Q: What surface does this 72-residue minibinder cover on its target, a YwqK family antitoxin from Enterobacteriaceae?

Target: NGVLKQKHSYLNQKLEGPAFEYFPDGKIKGKYSYSKGTIVGTSTEYYSTGKIRGVYHRNNQGENDGTFEQYSEEGKLLSKATYKNGKQLSAQSWYENGHPKEESDR

Starting binder: DELKKALEEFLREYGPLTDEELDEAVDEFIERNSERIKRYGADLRQEDVELGIRFQARMFYIEQRLQRAAQQ

In silico complex, binder last:
């Protein structure tokens, strides 16, 4: 049973600055940044193998901004969305073999 | 915004979830809200809006997990 370990800091009783999650074996599970209690900037999740699982971006107001991506354990990009100031602009997904998934409607 | 708030309220009722349970919960949300989702992303395909919902749910899930651990 994996005991989730975390490191985090506070400013004015709100989460602030870098925050980390770890798998039970001590490998990093996630890297995050807080500003005024909200996740901001780049967040990265990892598989227990050390491979990147997901990378997510937010602006300084905590709104999704930039790319959101998720990967397979083998390193293949499976899904991606783009945002600007909280508004989704696009999304795309792929099969594990790298082929884009079909667009079913116009 | 309205759709994001609705998603967060829906997920909050579940409490702590596993990754698999999160995916199932998001599937249920998408099904229950299919008409709202069609209207929400007028310039985007339905499939694209649904992917965005999964990303939004993932971020909320991460935030809730981190906050619960910090409060212990």
């Amino acid at each position: 049973n994996g005991v989730l370990k975390q490191k985090h800091s506070y400013l004015n009783q709100k989460l602030e600055g870098p925050a980390f999650e770890y798998f039970p074996d001590g490998k990093i599970k996630g890297k995050y940044s807080y500003s005024k209690g909200t996740i901001v900037g780049t967040s990265t999740e990892y598989y227990s193998t050390g491979k990147i699982r997901g990378v997510y971006h937010r602006n300084n107001q905590g709104e999704n901004d930039g790319t959101f991506e998720q990967y397979s354990e083998e390193g293949k990009l499976l899904s991606k969305a783009t945002y600007k100031n909280g508004k989704q602009l696009s999304a795309q997904s792929w099969y594990e073999n790298g082929h884009p998934k079909e667009e079913s409607d116009r | 915004d309205e759709l994001k708030k609705a998603l967060e309220e829906f997920l909050r009722e579940y409490g702590p979830l596993t990754d698999e349970e999160l995916d199932e919960a998001v599937d249920e949300f998408i099904e229950r809200n299919s008409e709202r989702i069609k209207r929400y992303g007028a310039d985007l395909r339905q499939e694209d809006v649904e992917l965005g919902i999964r990303f939004q749910a993932r971020m909320f899930y991460i935030e809730q997990r981190l906050q619960r651990a910090a409060q212990q």

A: It lies across a face of strands bearing aromatic and charged side chains, mainly using its third helix and the preceding loop. All structures and binding effects here are computed, not measured.

Q: With the starting binder as the current lead, do R45N, L51S and M59S together leave affinity intact?

A: No, predicted affinity drops sharply. Binder L51 packs against target S79 and A91, and binder M59 against target Y56, R58 and F68. The serines offer hydrogen bonds instead, while binder N45 shifts from target E103 to E102. Lost nonpolar packing is a plausible cause, though no mutation is isolated.

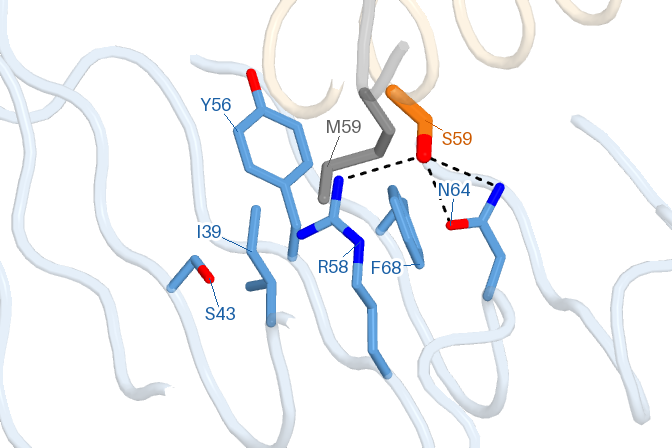
M59S near target Y56, R58, N64 and F68, with the old side chain gray, the new one orange and target residues blue. Dashes in these pictures mark polar contacts in a single prediction; the description keeps to bonds found in a majority of the models.

Q: Is the Q67K mutant a better binder than the current lead?

A: No, they are predicted to be on par. Binder Q67 only grazes target G37, and lysine finds no lasting partner, so little seems at stake.

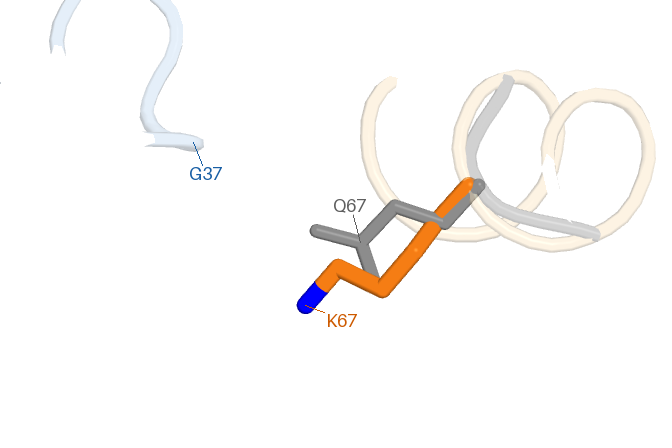
Q67K beside target G37.

Q: What is your estimate for R45M, F55D and R58P together?

A: They greatly weaken binding, by this estimate, and the mutant cannot be placed reliably. In the current lead, binder R45 touches target E103, binder F55 rests on a patch including target Y56 and F68, and binder R58 pairs with target E45. Proline may disrupt the third helix, but the three effects cannot be separated.

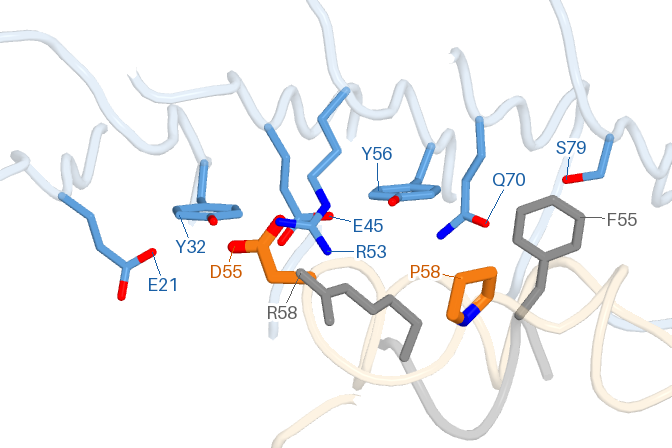
F55D and R58P overlaid on the earlier pose, near target E45, R53, Y56 and Q70.

Q: Is the binder worse after E47P, F55D and Q56N?

A: No, it is predicted to bind better and becomes the current lead. Binder P47 packs against target Q88, L89 and S90, whereas glutamate only skimmed residues 101 to 104. Binder D55 trades broad aromatic packing for hydrogen bonds to target Q70 and Y83, and binder N56 keeps the hydrogen bond to target N64. Credit belongs to the set, but F55D is evidently tolerable here, which casts suspicion on R58P or R45M in the previous mutant.

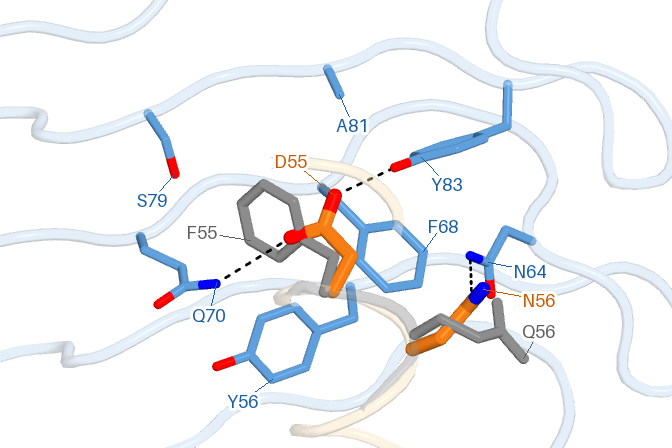
F55D and Q56N near target N64, F68, Q70 and Y83.

Q: True or false: G52A would outperform the current lead.

A: False, the prediction is a tie, so glycine stays. Either residue only brushes target Y83 and Q88, and the added methyl seems to fit without contributing much.

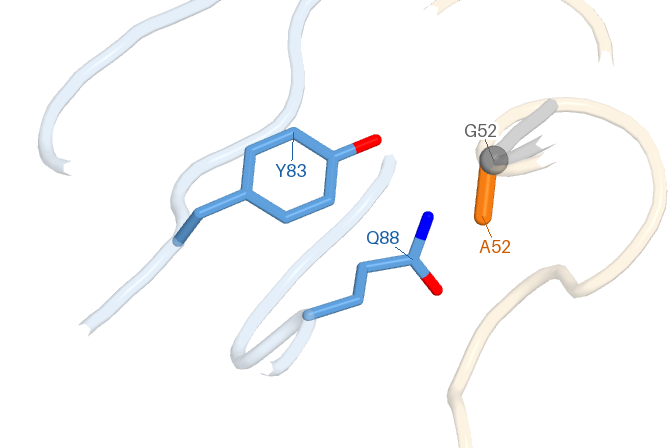
G52A beside target Y83 and Q88.

Q: Should E63S go into affinity maturation?

A: It is optional, since predicted binding is unaffected, and E63 stays. Serine gives up a salt bridge to target R58 and packing against target I39, which suggests those contacts are dispensable.

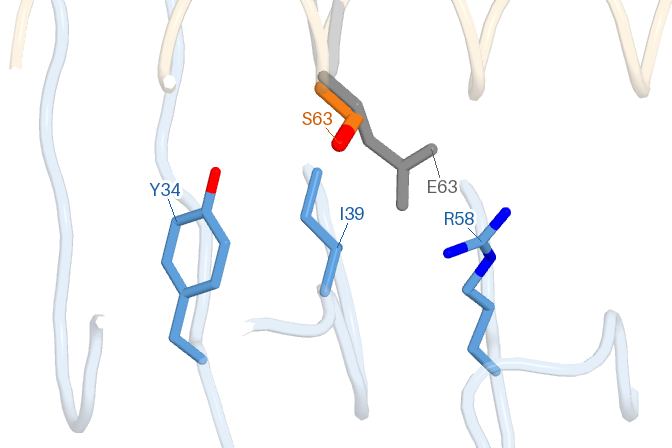
E63S near target Y34, I39 and R58.

Q: Do G52A and L66H together leave affinity intact?

A: Predicted affinity actually increases, and both enter the current lead. Binder L66 packs against target Q6, E21, Y32 and Y34. Histidine keeps the tyrosine packing, reaches target L4 and hydrogen-bonds to target E21 and Y34. Its polar ring appears to suit this mixed patch. Binder A52 still makes only glancing contact and was neutral alone, so L66H probably drives the gain.

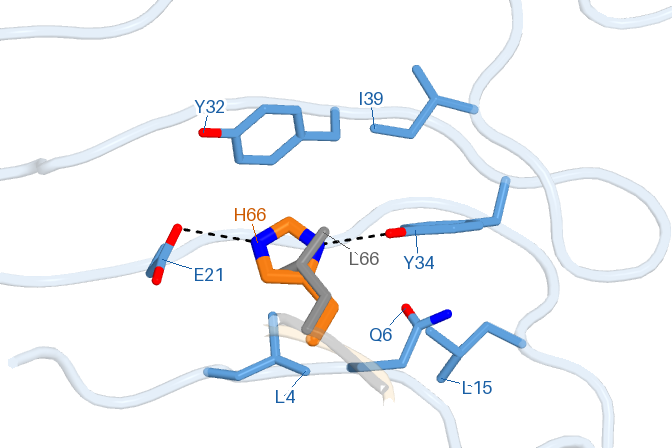
L66H among target L4, E21, Y32 and Y34.

Q: Does Q46L make a better binder than the current lead?

A: Yes, it is predicted to be better and is carried forward. Glutamine hardly reaches target Q88, whereas leucine packs against target K87. Lysine's long hydrocarbon stem can be a good partner for a nonpolar side chain, which may explain the gain.

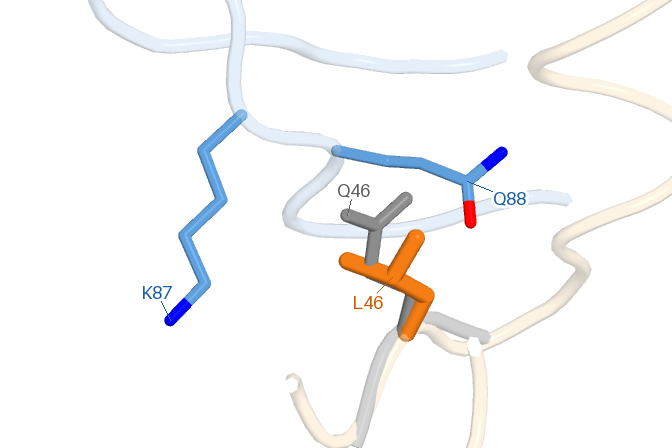
Q46L beside target K87 and Q88.

Q: Would you estimate that A52E, M59L and H66L strengthen, weaken or preserve binding?

A: They weaken it, by this estimate. Binder E52 adds packing against target Y83 and Q88, but binder L59 loses methionine's contact with target I39, and binder L66 cannot hydrogen-bond to target E21 and Y34. That fits a preference for histidine, though the other mutations may share the blame.

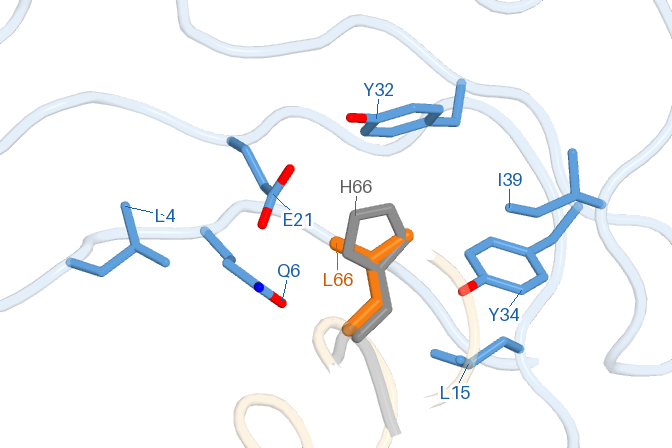
H66L among target Q6, E21, Y32 and Y34.

Q: Is the binder worse than the current lead after R58E?

A: Yes, it is predicted to bind worse. Binder R58 forms a salt bridge with target E45 while sitting near the like charge of target R53. Glutamate reverses this, pairing with R53 and facing E45, and binder D55 loses its hydrogen bond to target Q70. The E45 pairing appears to be the more valuable arrangement.

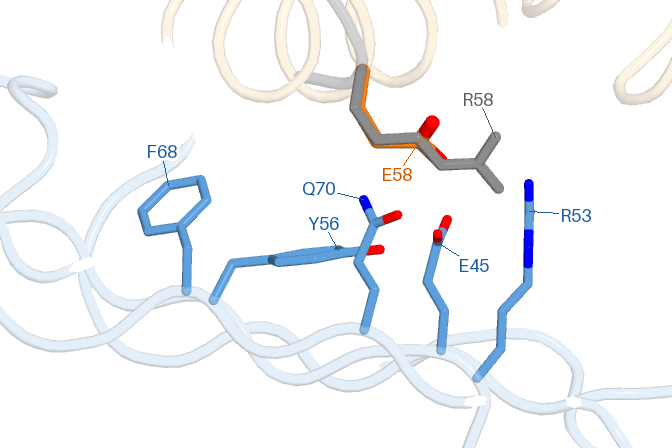
R58E near target E45, R53 and Y56.

Q: True or false: R58S with M59F would outperform the current lead.

A: False, it is predicted to fall far short. Binder S58 has no stable partner, so the bridge to target E45 is gone. Binder F59 keeps methionine's neighbors and adds target S43, but binder L51 and I62 lose packing against target S79 and E45, respectively. The missing charge, the bulkier ring or both could be responsible.

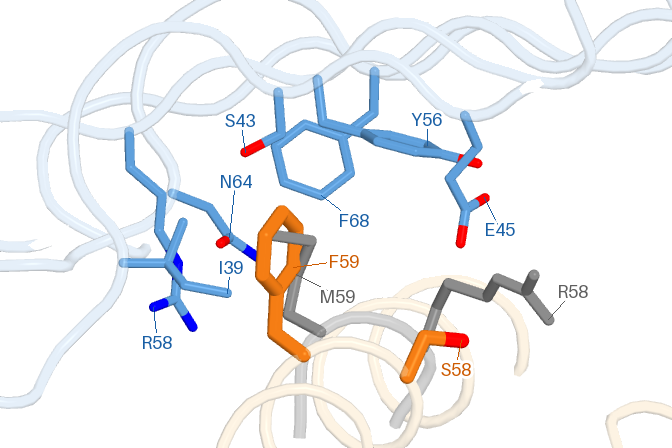
M59F and R58S near target I39, S43, E45, Y56 and F68.

Q: Should N56L go into affinity maturation?

A: It is optional, with no predicted effect, so asparagine stays. Leucine loses the hydrogen bond to target N64 and scarcely contacts it, suggesting that bond is worth little.

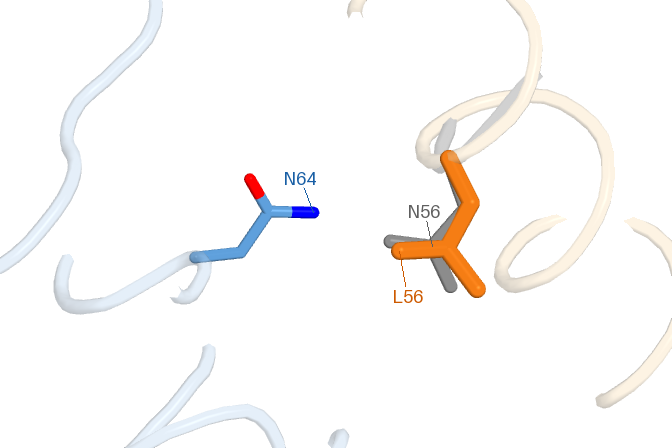
N56L beside target N64.

Q: Do I62V, R65G and Q67D together leave affinity intact?

A: No, predicted affinity falls steeply, with no trustworthy placement of the mutant. In the current lead, binder I62 packs against target Y32, I39 and E45, binder R65 forms salt bridges with target E21 and E45, and binder Q67 is peripheral. Glycine removes the charge and tends to loosen helices, while valine shortens the packing side chain. Either could matter, but neither is tested alone.

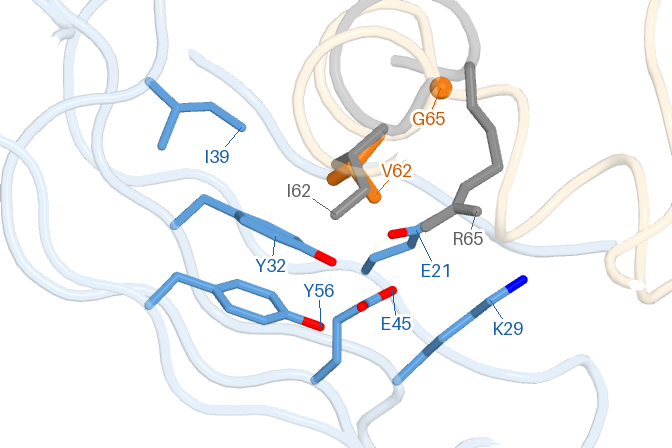
I62V and R65G overlaid on the earlier pose, near target E21, Y32, I39 and E45.

Q: Is the D48E mutant a better binder than the current lead?

A: No, it is predicted to be poorer. Glutamate keeps the backbone hydrogen bond to target Q88 but loses the salt bridge to target R106. Binder L46 and P47 also lose packing along target K87 to L89. The longer side chain seems to unsettle the loop despite having the same charge.

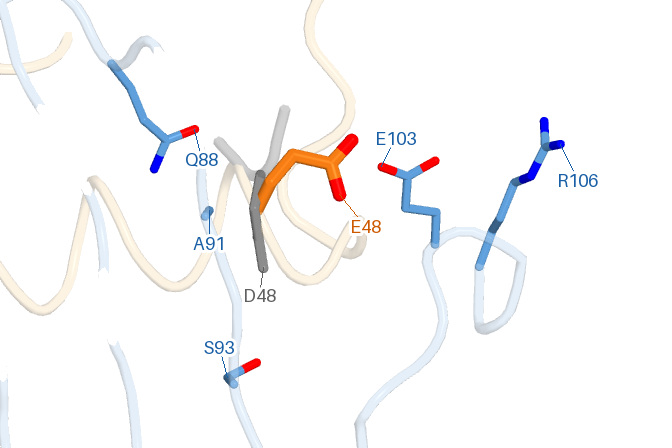
D48E near target Q88 and R106.

Q: What is your estimate for D19E?

A: It preserves binding, by this estimate, and aspartate stays. Both acids form a salt bridge from the second helix to target R53, so length appears to matter little here.

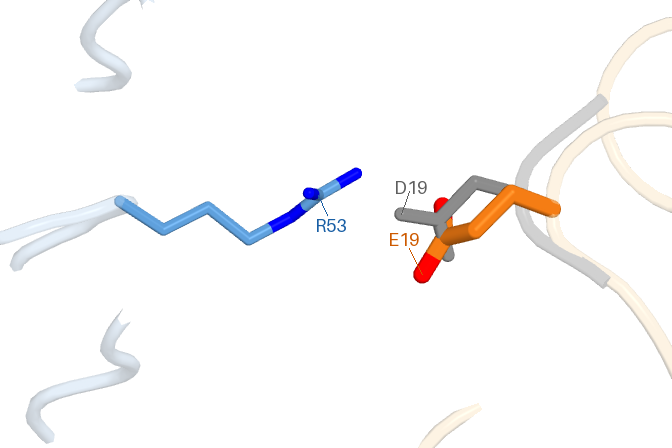
D19E beside target R53.

Q: Is the binder worse after E50N?

A: No, it is predicted to bind about the same, and the current lead stands. Asparagine turns a faint contact with target R106 into a hydrogen bond to its backbone. The contacts do not explain why this brings no gain.

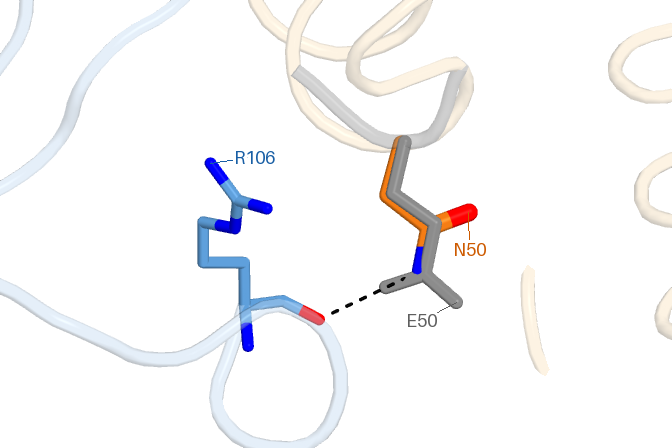
E50N beside target R106.

Q: True or false: Y61N with E63D would outperform the current lead.

A: False, they are predicted to tie, and neither is kept. Binder position 61 has no persistent target contact in either form. Binder D63 swaps glutamate's contacts with target T38, I39 and R58 for a hydrogen bond to target Y34. As with E63S, this position seems forgiving.

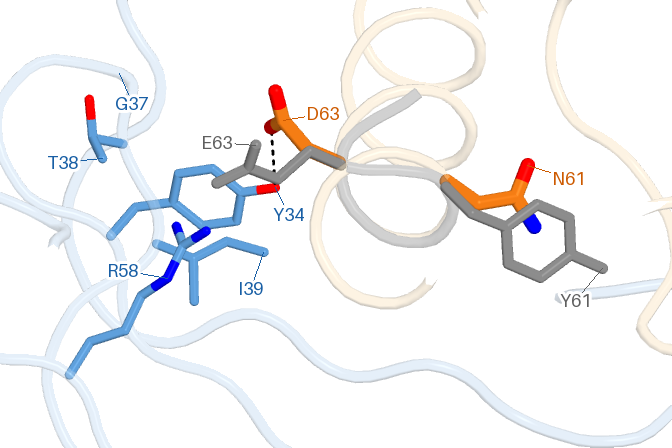
E63D and Y61N near target Y34, T38, I39 and R58.

Q: Which design is best overall?

A: It is the current lead, carrying Q46L, E47P, G52A, F55D, Q56N and L66H, and it is predicted to bind far better than the start.

Final binder: DELKKALEEFLREYGPLTDEELDEAVDEFIERNSERIKRYGADLRLPDVELAIRDNARMFYIEQRHQRAAQQ

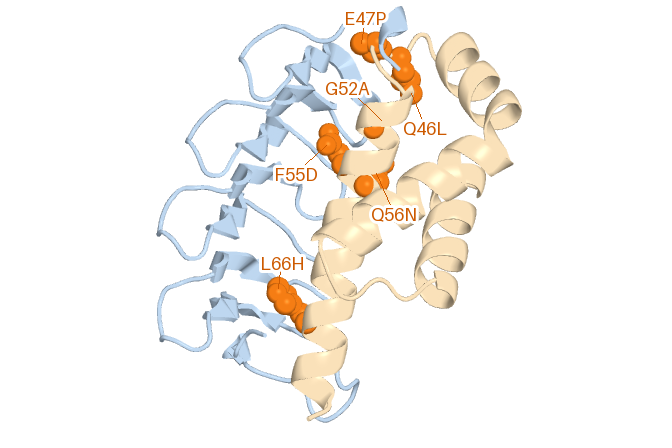
The final complex, with the target pale blue, the binder pale orange and side chains that differ from the start as orange spheres.

Q: What does this target want from a binder?

A: In the binder's loop, the predictions favor nonpolar L46 against target K87 and the short acid D48 near target R106. On the third helix, they favor positive R58 facing target E45, and H66 combining packing with hydrogen bonds at target E21, Y32 and Y34.

Evidence from combined mutations also supports binder P47 along target Q88 to S90, D55 bonding to target Q70 and Y83, nonpolar L51, M59 and I62 against the strands, and R65 reaching target E21 and E45. Binder positions 19, 50, 56, 61, 63 and 67 tolerate some substitution, and 52 accepts glycine or alanine.

The predictions argue against reversing the charge at binder 58 or lengthening the acid at 48. Less certainly, they discourage stripping away the nonpolar packing or putting proline or glycine in place of the third helix's arginines.